Biochemist: The surface this minibinder covers is a patch of helices and neighbouring loops on a bacterial anti-sigma factor antagonist.

The target sequence is: MLEINIKGNSDFSMCRPSGEIDAYTVDEFRDALSSLATVSKLLIDLSDVPFMDSAGLGALIGSIRKAGENNGQIVVSCERESLLGLLKTTGFDQIVTVTESVNDALDVLGESQDR

The starting binder is: MSREELRRELRRLERKQEALKEFREDFEEDIEDLKKENGNISPSRLERFPRNFSPHIKEEERNVERLKEQVEEELEN

What lies against that patch?

Structural biologist: The binder's two helices. Its Phe23, Phe27, Phe49 and Phe53 cover a largely nonpolar area around target Ile61, with polar residues on either side. All structures and changes in binding here are computed, not measured. Each round mutates the best binder so far, the template, and is compared with it.

Biochemist: The first round pairs D33N with F49L. Asp33 forms a salt bridge with target Arg65, and Phe49 lies against target Ile61, Thr90, Gly91, Phe92 and Ile95. Is this variant predicted to be the better binder?

Structural biologist: No, predicted worse, and its placement is uncertain. Leucine may underfill the ring's space, though the lost charge could also matter.

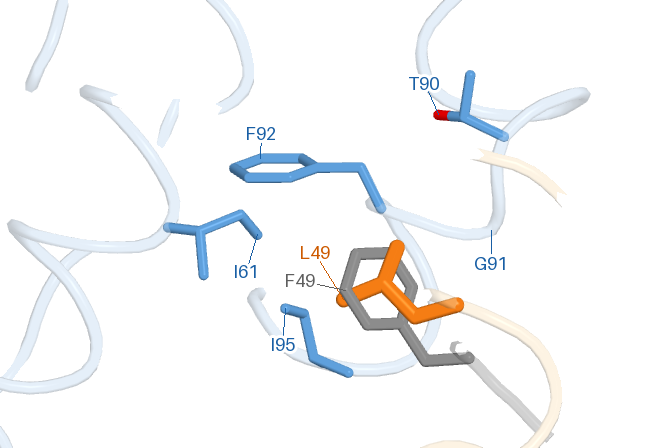
Binder mutation F49L beside target Ile61, Thr90, Phe92 and Ile95, with the old side chain gray, the new one orange and target residues blue. Dashes in these pictures mark polar contacts in a single prediction; the text counts only contacts that most of the models share.

Biochemist: His56 touches target Thr90, while Glu60 hydrogen-bonds to the backbone and side chain of target Ser54. Do H56E and E60A leave predicted binding intact?

Structural biologist: No, they impair it, and no reliable arrangement emerges. Alanine cannot make those hydrogen bonds, and a charge at 56 may suit its surroundings poorly.

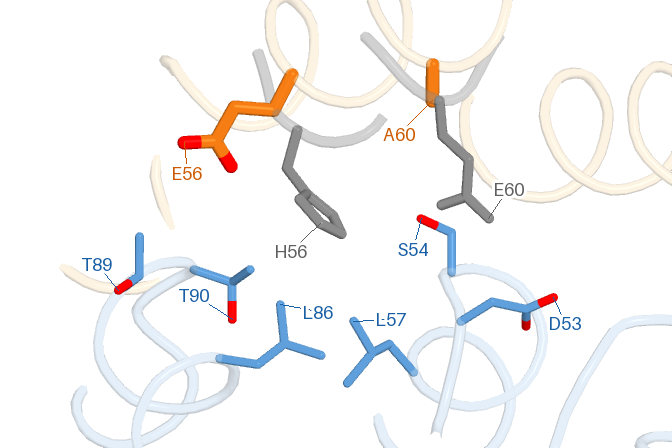
H56E and E60A, overlaid on the template's pose, near target Asp53, Ser54, Leu86 and Thr90.

Biochemist: Categorise I57Q with E60D. Ile57 only grazes target Ser54, Glu60's hydrogen-bond partner.

Structural biologist: Affinity-neutral in the prediction, so the template stays. Gln57 rests against that serine and Asp60 keeps the hydrogen bonds, suggesting that a shorter carboxylate can serve.

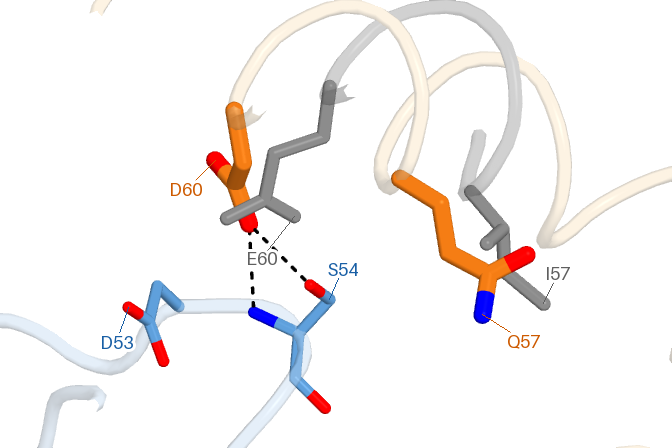
I57Q and E60D beside target Asp53 and Ser54.

Biochemist: Glu37 just reaches target Gly68, and Ile57 skims target Ser54. Is binding expected to be better with E37R and I57V?

Structural biologist: Yes, better, and both enter the template. Arg37 lightly touches target Gly68 and Glu69, while Val57 remains marginal. A positive charge near that glutamate plausibly helps, but these faint contacts do not settle which mutation matters.

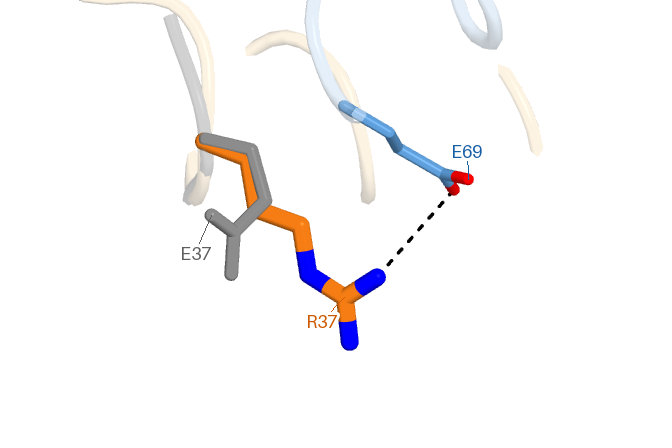
E37R near target Glu69.

Biochemist: Next come A19T and L34Y. Ala19 sits against target Ala23, and Leu34 against target Ile64 and Arg65. Does the prediction favor this variant?

Structural biologist: No, it is far worse, with no dependable docking. Either larger side chain could crowd a close fit, and threonine also suits helices less well than alanine.

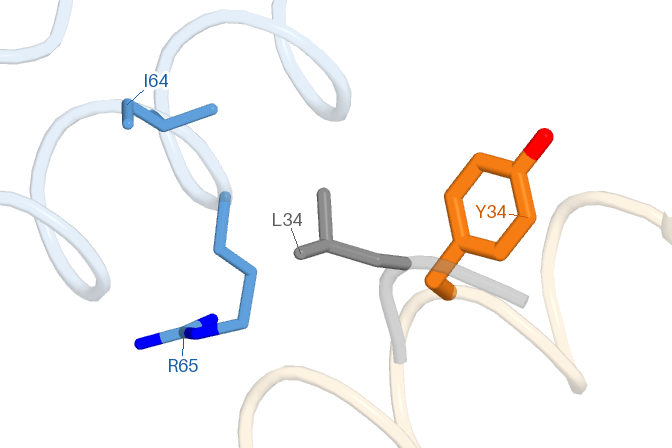
L34Y, overlaid on the template's pose, beside target Ile64 and Arg65.

Biochemist: Asp30 touches target Ile61 and pairs with target Arg65, and Phe49 occupies the nonpolar patch. Does modelled binding survive D30W with F49A?

Structural biologist: No, it is severely impaired, and the binder's position is unclear. Tryptophan removes a salt-bridging charge while alanine strips away a broadly contacting ring. Either might suffice.

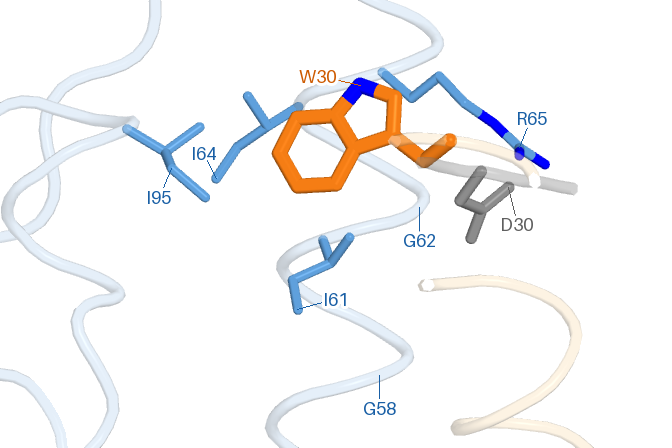
D30W among target Gly58, Ile61, Gly62, Ile64 and Arg65.

Biochemist: How would you class L20F with L46Y? Leu20 brushes target Ser54, and Leu46 brushes target Ile95.

Structural biologist: Strongly affinity-reducing, by prediction, without a trustworthy complex. Such light contacts do not explain it. Perhaps the rings disturb how the binder's own helices fit together.

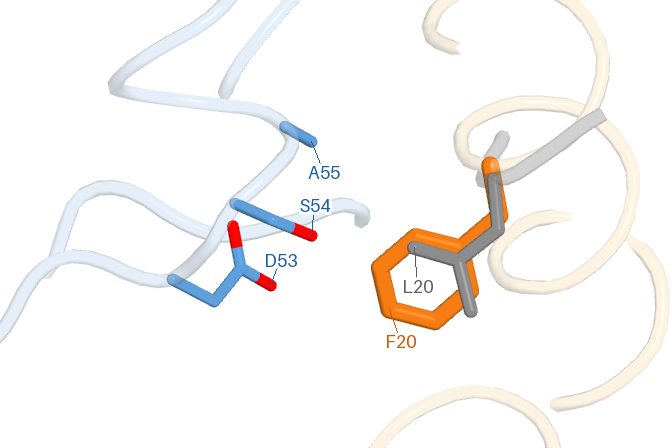
L20F near target Asp53, Ser54 and Ala55.

Biochemist: Arg48 hydrogen-bonds to target Gln94, and His56 meets target Thr90. Do R48N and H56L give better computed binding?

Structural biologist: No, far worse, and the geometry is unresolved. Asparagine may be too short to reach the glutamine, and leucine lacks histidine's flat, polar ring.

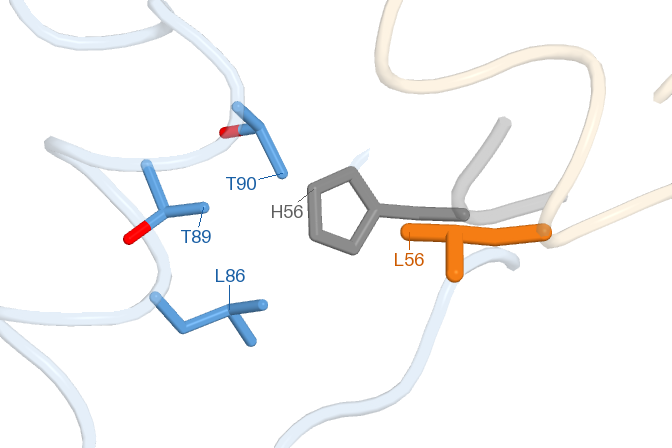
H56L beside target Leu86, Thr89 and Thr90.

Biochemist: Now N38K and E60R. Loop residue Asn38 is at the fringe of target Gly68, and Glu60 holds target Ser54. Is this the better binder in the model?

Structural biologist: No, much worse, with no convincing placement. Target Asp53 nearby might seem to invite a positive charge, but arginine cannot accept the serine's hydrogen bonds as a carboxylate does. The lysine could contribute too.

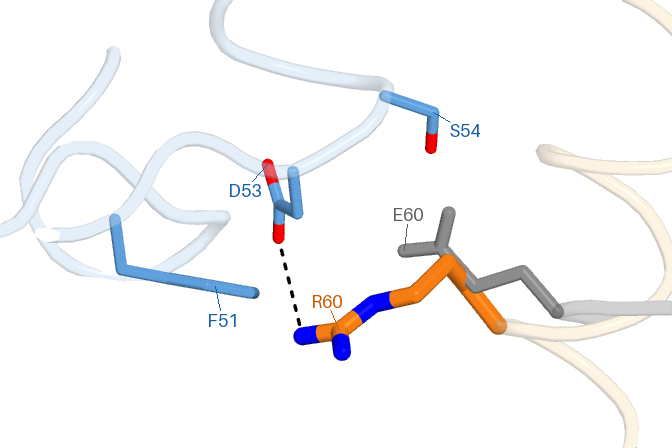
E60R near target Phe51, Asp53 and Ser54.

Biochemist: Leu13 has no lasting target contact, and Asp33 bridges to target Arg65 near Glu69. Do L13F and D33N preserve predicted binding?

Structural biologist: Yes, essentially untouched, and neither is kept. Phe13 stays clear of the target, while Asn33 still leans on the arginine without a salt bridge. That bridge appears dispensable, making F49L the likelier cause of the first round's loss.

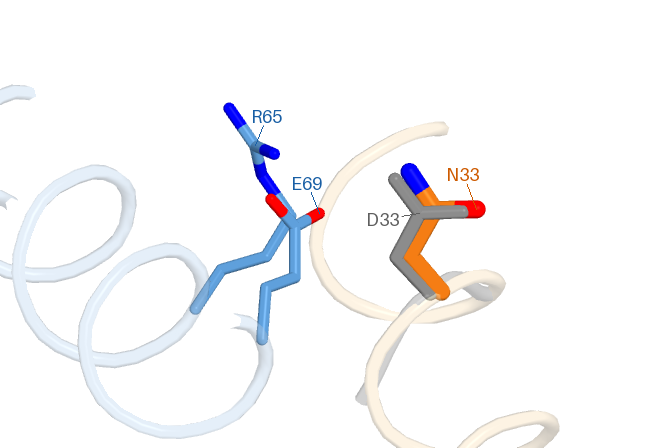
D33N beside target Arg65 and Glu69.

Biochemist: Categorise E25R with L34M. Glu25 makes no consistent target contact, and Leu34 lies on target Ile64 and Arg65.

Structural biologist: Predicted to be affinity-enhancing, so this becomes the template. Arg25 also stays off the target, and Met34 retains Arg65 but loses Ile64. The contacts do not account for the gain. Methionine's flexibility or a better charge balance within the binder might.

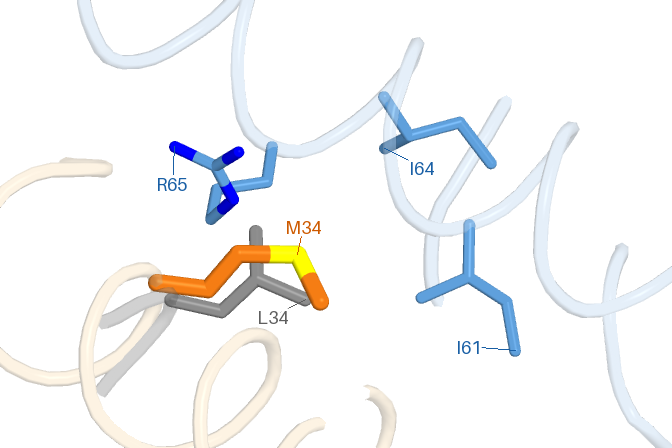
L34M beside target Ile61, Ile64 and Arg65.

Biochemist: In this template Arg37 forms a salt bridge with target Glu69, and Ile41 rests on target Ile95. Should we expect better binding with R37N and I41H?

Structural biologist: No, the prediction is worse. His41 keeps its contact and adds a hydrogen bond to that isoleucine's backbone, but Asn37 only skims target Gly68 and Glu69. Losing the charge pair, or making 41 more polar, may outweigh the new bond.

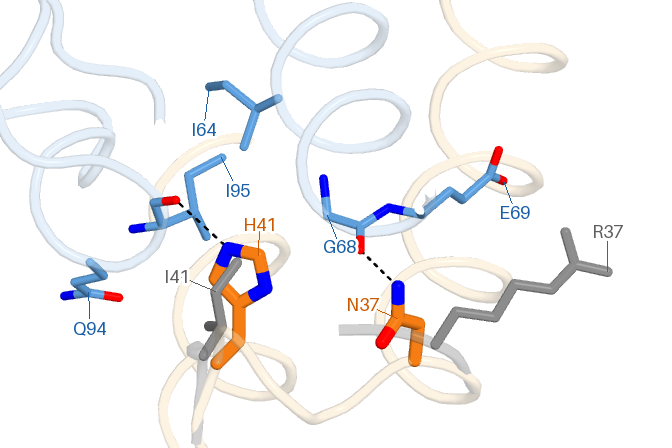
R37N and I41H near target Gly68, Glu69, Gln94 and Ile95.

Biochemist: Take M34Q and N52T. Met34 leans on target Arg65, and Asn52 lightly meets target Thr89, Thr90 and Gln94. Is this variant predicted to bind better?

Structural biologist: No, far worse, and how it would sit is uncertain. Position 34 may need a nonpolar, non-aromatic chain, which would also fit the tyrosine result. Threonine's branching could separately strain the second helix.

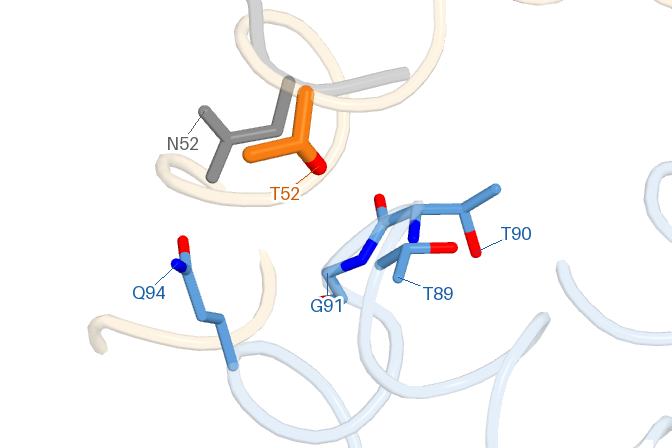
N52T, overlaid on the template's pose, near target Thr89, Thr90, Gly91 and Gln94.

Biochemist: Ile41 contacts target Ile95, and Glu60 bonds to target Ser54. Do I41L and E60Q leave computed binding intact?

Structural biologist: No, they impair it greatly. Leu41 maintains its contact, whereas Gln60 loses the hydrogen bonds and hardly reaches the serine. I suspect the missing carboxylate, since a neutral amide is a weaker acceptor, though the mutations are not separated.

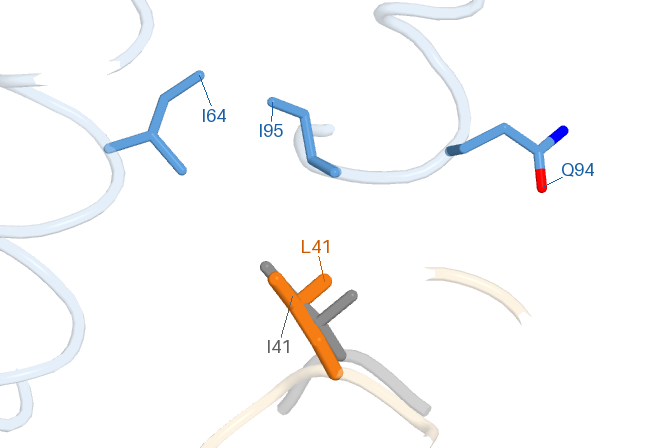
I41L beside target Ile64, Gln94 and Ile95.

Biochemist: Which category fits F23M with E60A? Binder Phe23 covers target Ser54 and Gly58, and Glu60 engages the same serine.

Structural biologist: Affinity-reducing in the model, by a wide margin. Met23 keeps the serine but leaves the glycine, whose lack of a side chain probably suits a flat ring. Ala60 makes no hydrogen bonds, so both sides of this contact suffer.

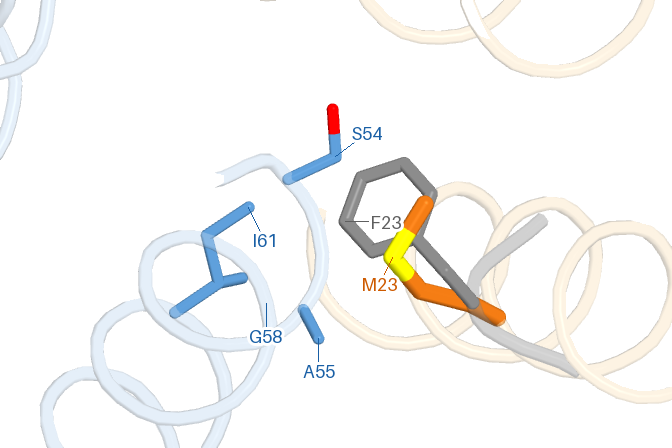
F23M near target Ser54, Ala55, Gly58 and Ile61.

Biochemist: Arg45 touches target Gln94 and hydrogen-bonds to its backbone. Binder Phe53 lies against target Leu57, Ile61, Thr90 and Phe92. Is predicted binding better with R45A and F53Y?

Structural biologist: Yes, far better, and both join the template. Ala45 still touches the glutamine. Tyr53 keeps Leu57, gives up its other partners and hydrogen-bonds to target Ser54, while binder Phe49 now reaches target Leu57 too. The new hydroxyl is an attractive explanation, but helix-favoring alanine may share the credit.

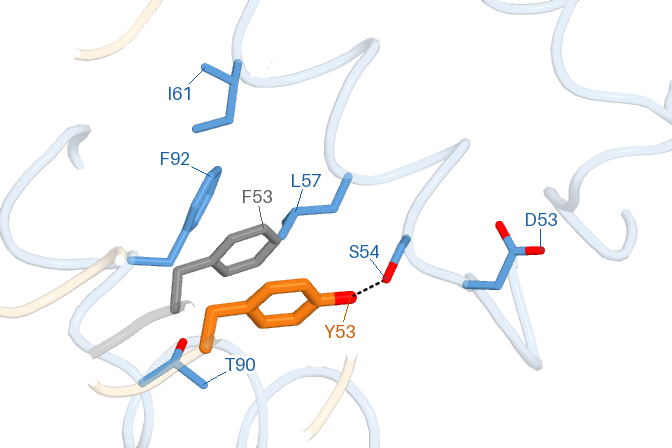
F53Y among target Ser54, Leu57, Ile61, Thr90 and Phe92.

Biochemist: Consider A19Q and H56L. Ala19 sits on target Ala23, and His56 now touches target Leu86. Does this variant beat the template in the prediction?

Structural biologist: No, it is far worse. Gln19 scarcely meets the alanine, and Leu56 only grazes target Leu57, Leu86 and Thr90. Binder Lys16 also loses a salt bridge to target Asp53. A small residue at 19 and histidine at 56 seem to fit better, although neither is changed alone.

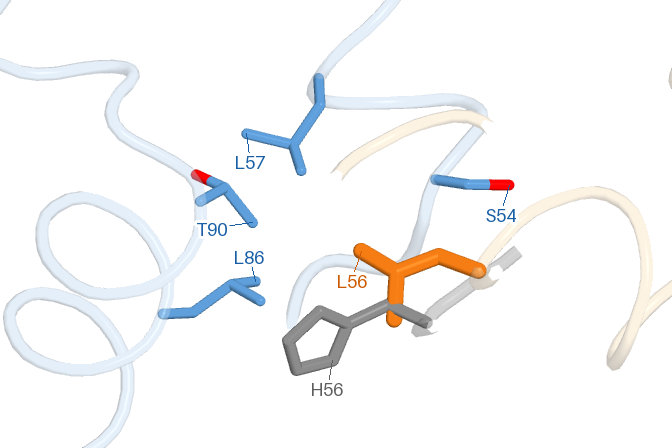
H56L near target Ser54, Leu57, Leu86 and Thr90.

Biochemist: Which design is best overall?

Structural biologist: The template carrying E25R, L34M, E37R, R45A, F53Y and I57V. It is predicted to bind far better than the start, with a confidently modelled interface.

Its sequence is: MSREELRRELRRLERKQEALKEFRRDFEEDIEDMKKRNGNISPSALERFPRNYSPHVKEEERNVERLKEQVEEELEN

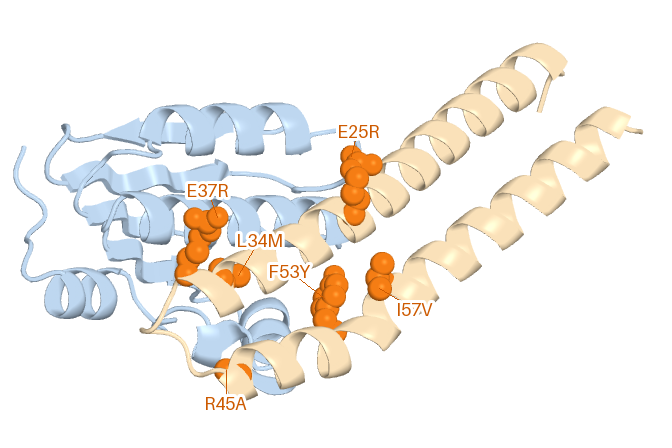
The final complex, with the target pale blue, the binder pale orange and side chains that differ from the start as orange spheres.

Biochemist: So what does this target want from a binder?

Structural biologist: The predictions favor an aromatic centre: binder Phe49 across target Leu57, Ile61, Phe92 and Ile95, Phe23 over target Gly58, and Phe27 against target Ile61. Beside it, target Ser54 is best served by a carboxylate at binder position 60 and, apparently, the hydroxyl of Tyr53.

Around the edges, they favor binder Asp30 and a nonpolar Met34 against target Arg65, Ile41 on target Ile95, and a small Ala19 facing target Ala23. Histidine at 56 looks worth keeping, as does arginine at 37, though its salt bridge is absent from the final model.

Because the mutations come in pairs, individual preferences remain inferences. The predictions argue against removing the acid at 60, replacing the rings at 23 and 49, enlarging 19, putting tyrosine or glutamine at 34, or adding aromatic bulk at 20 and 46.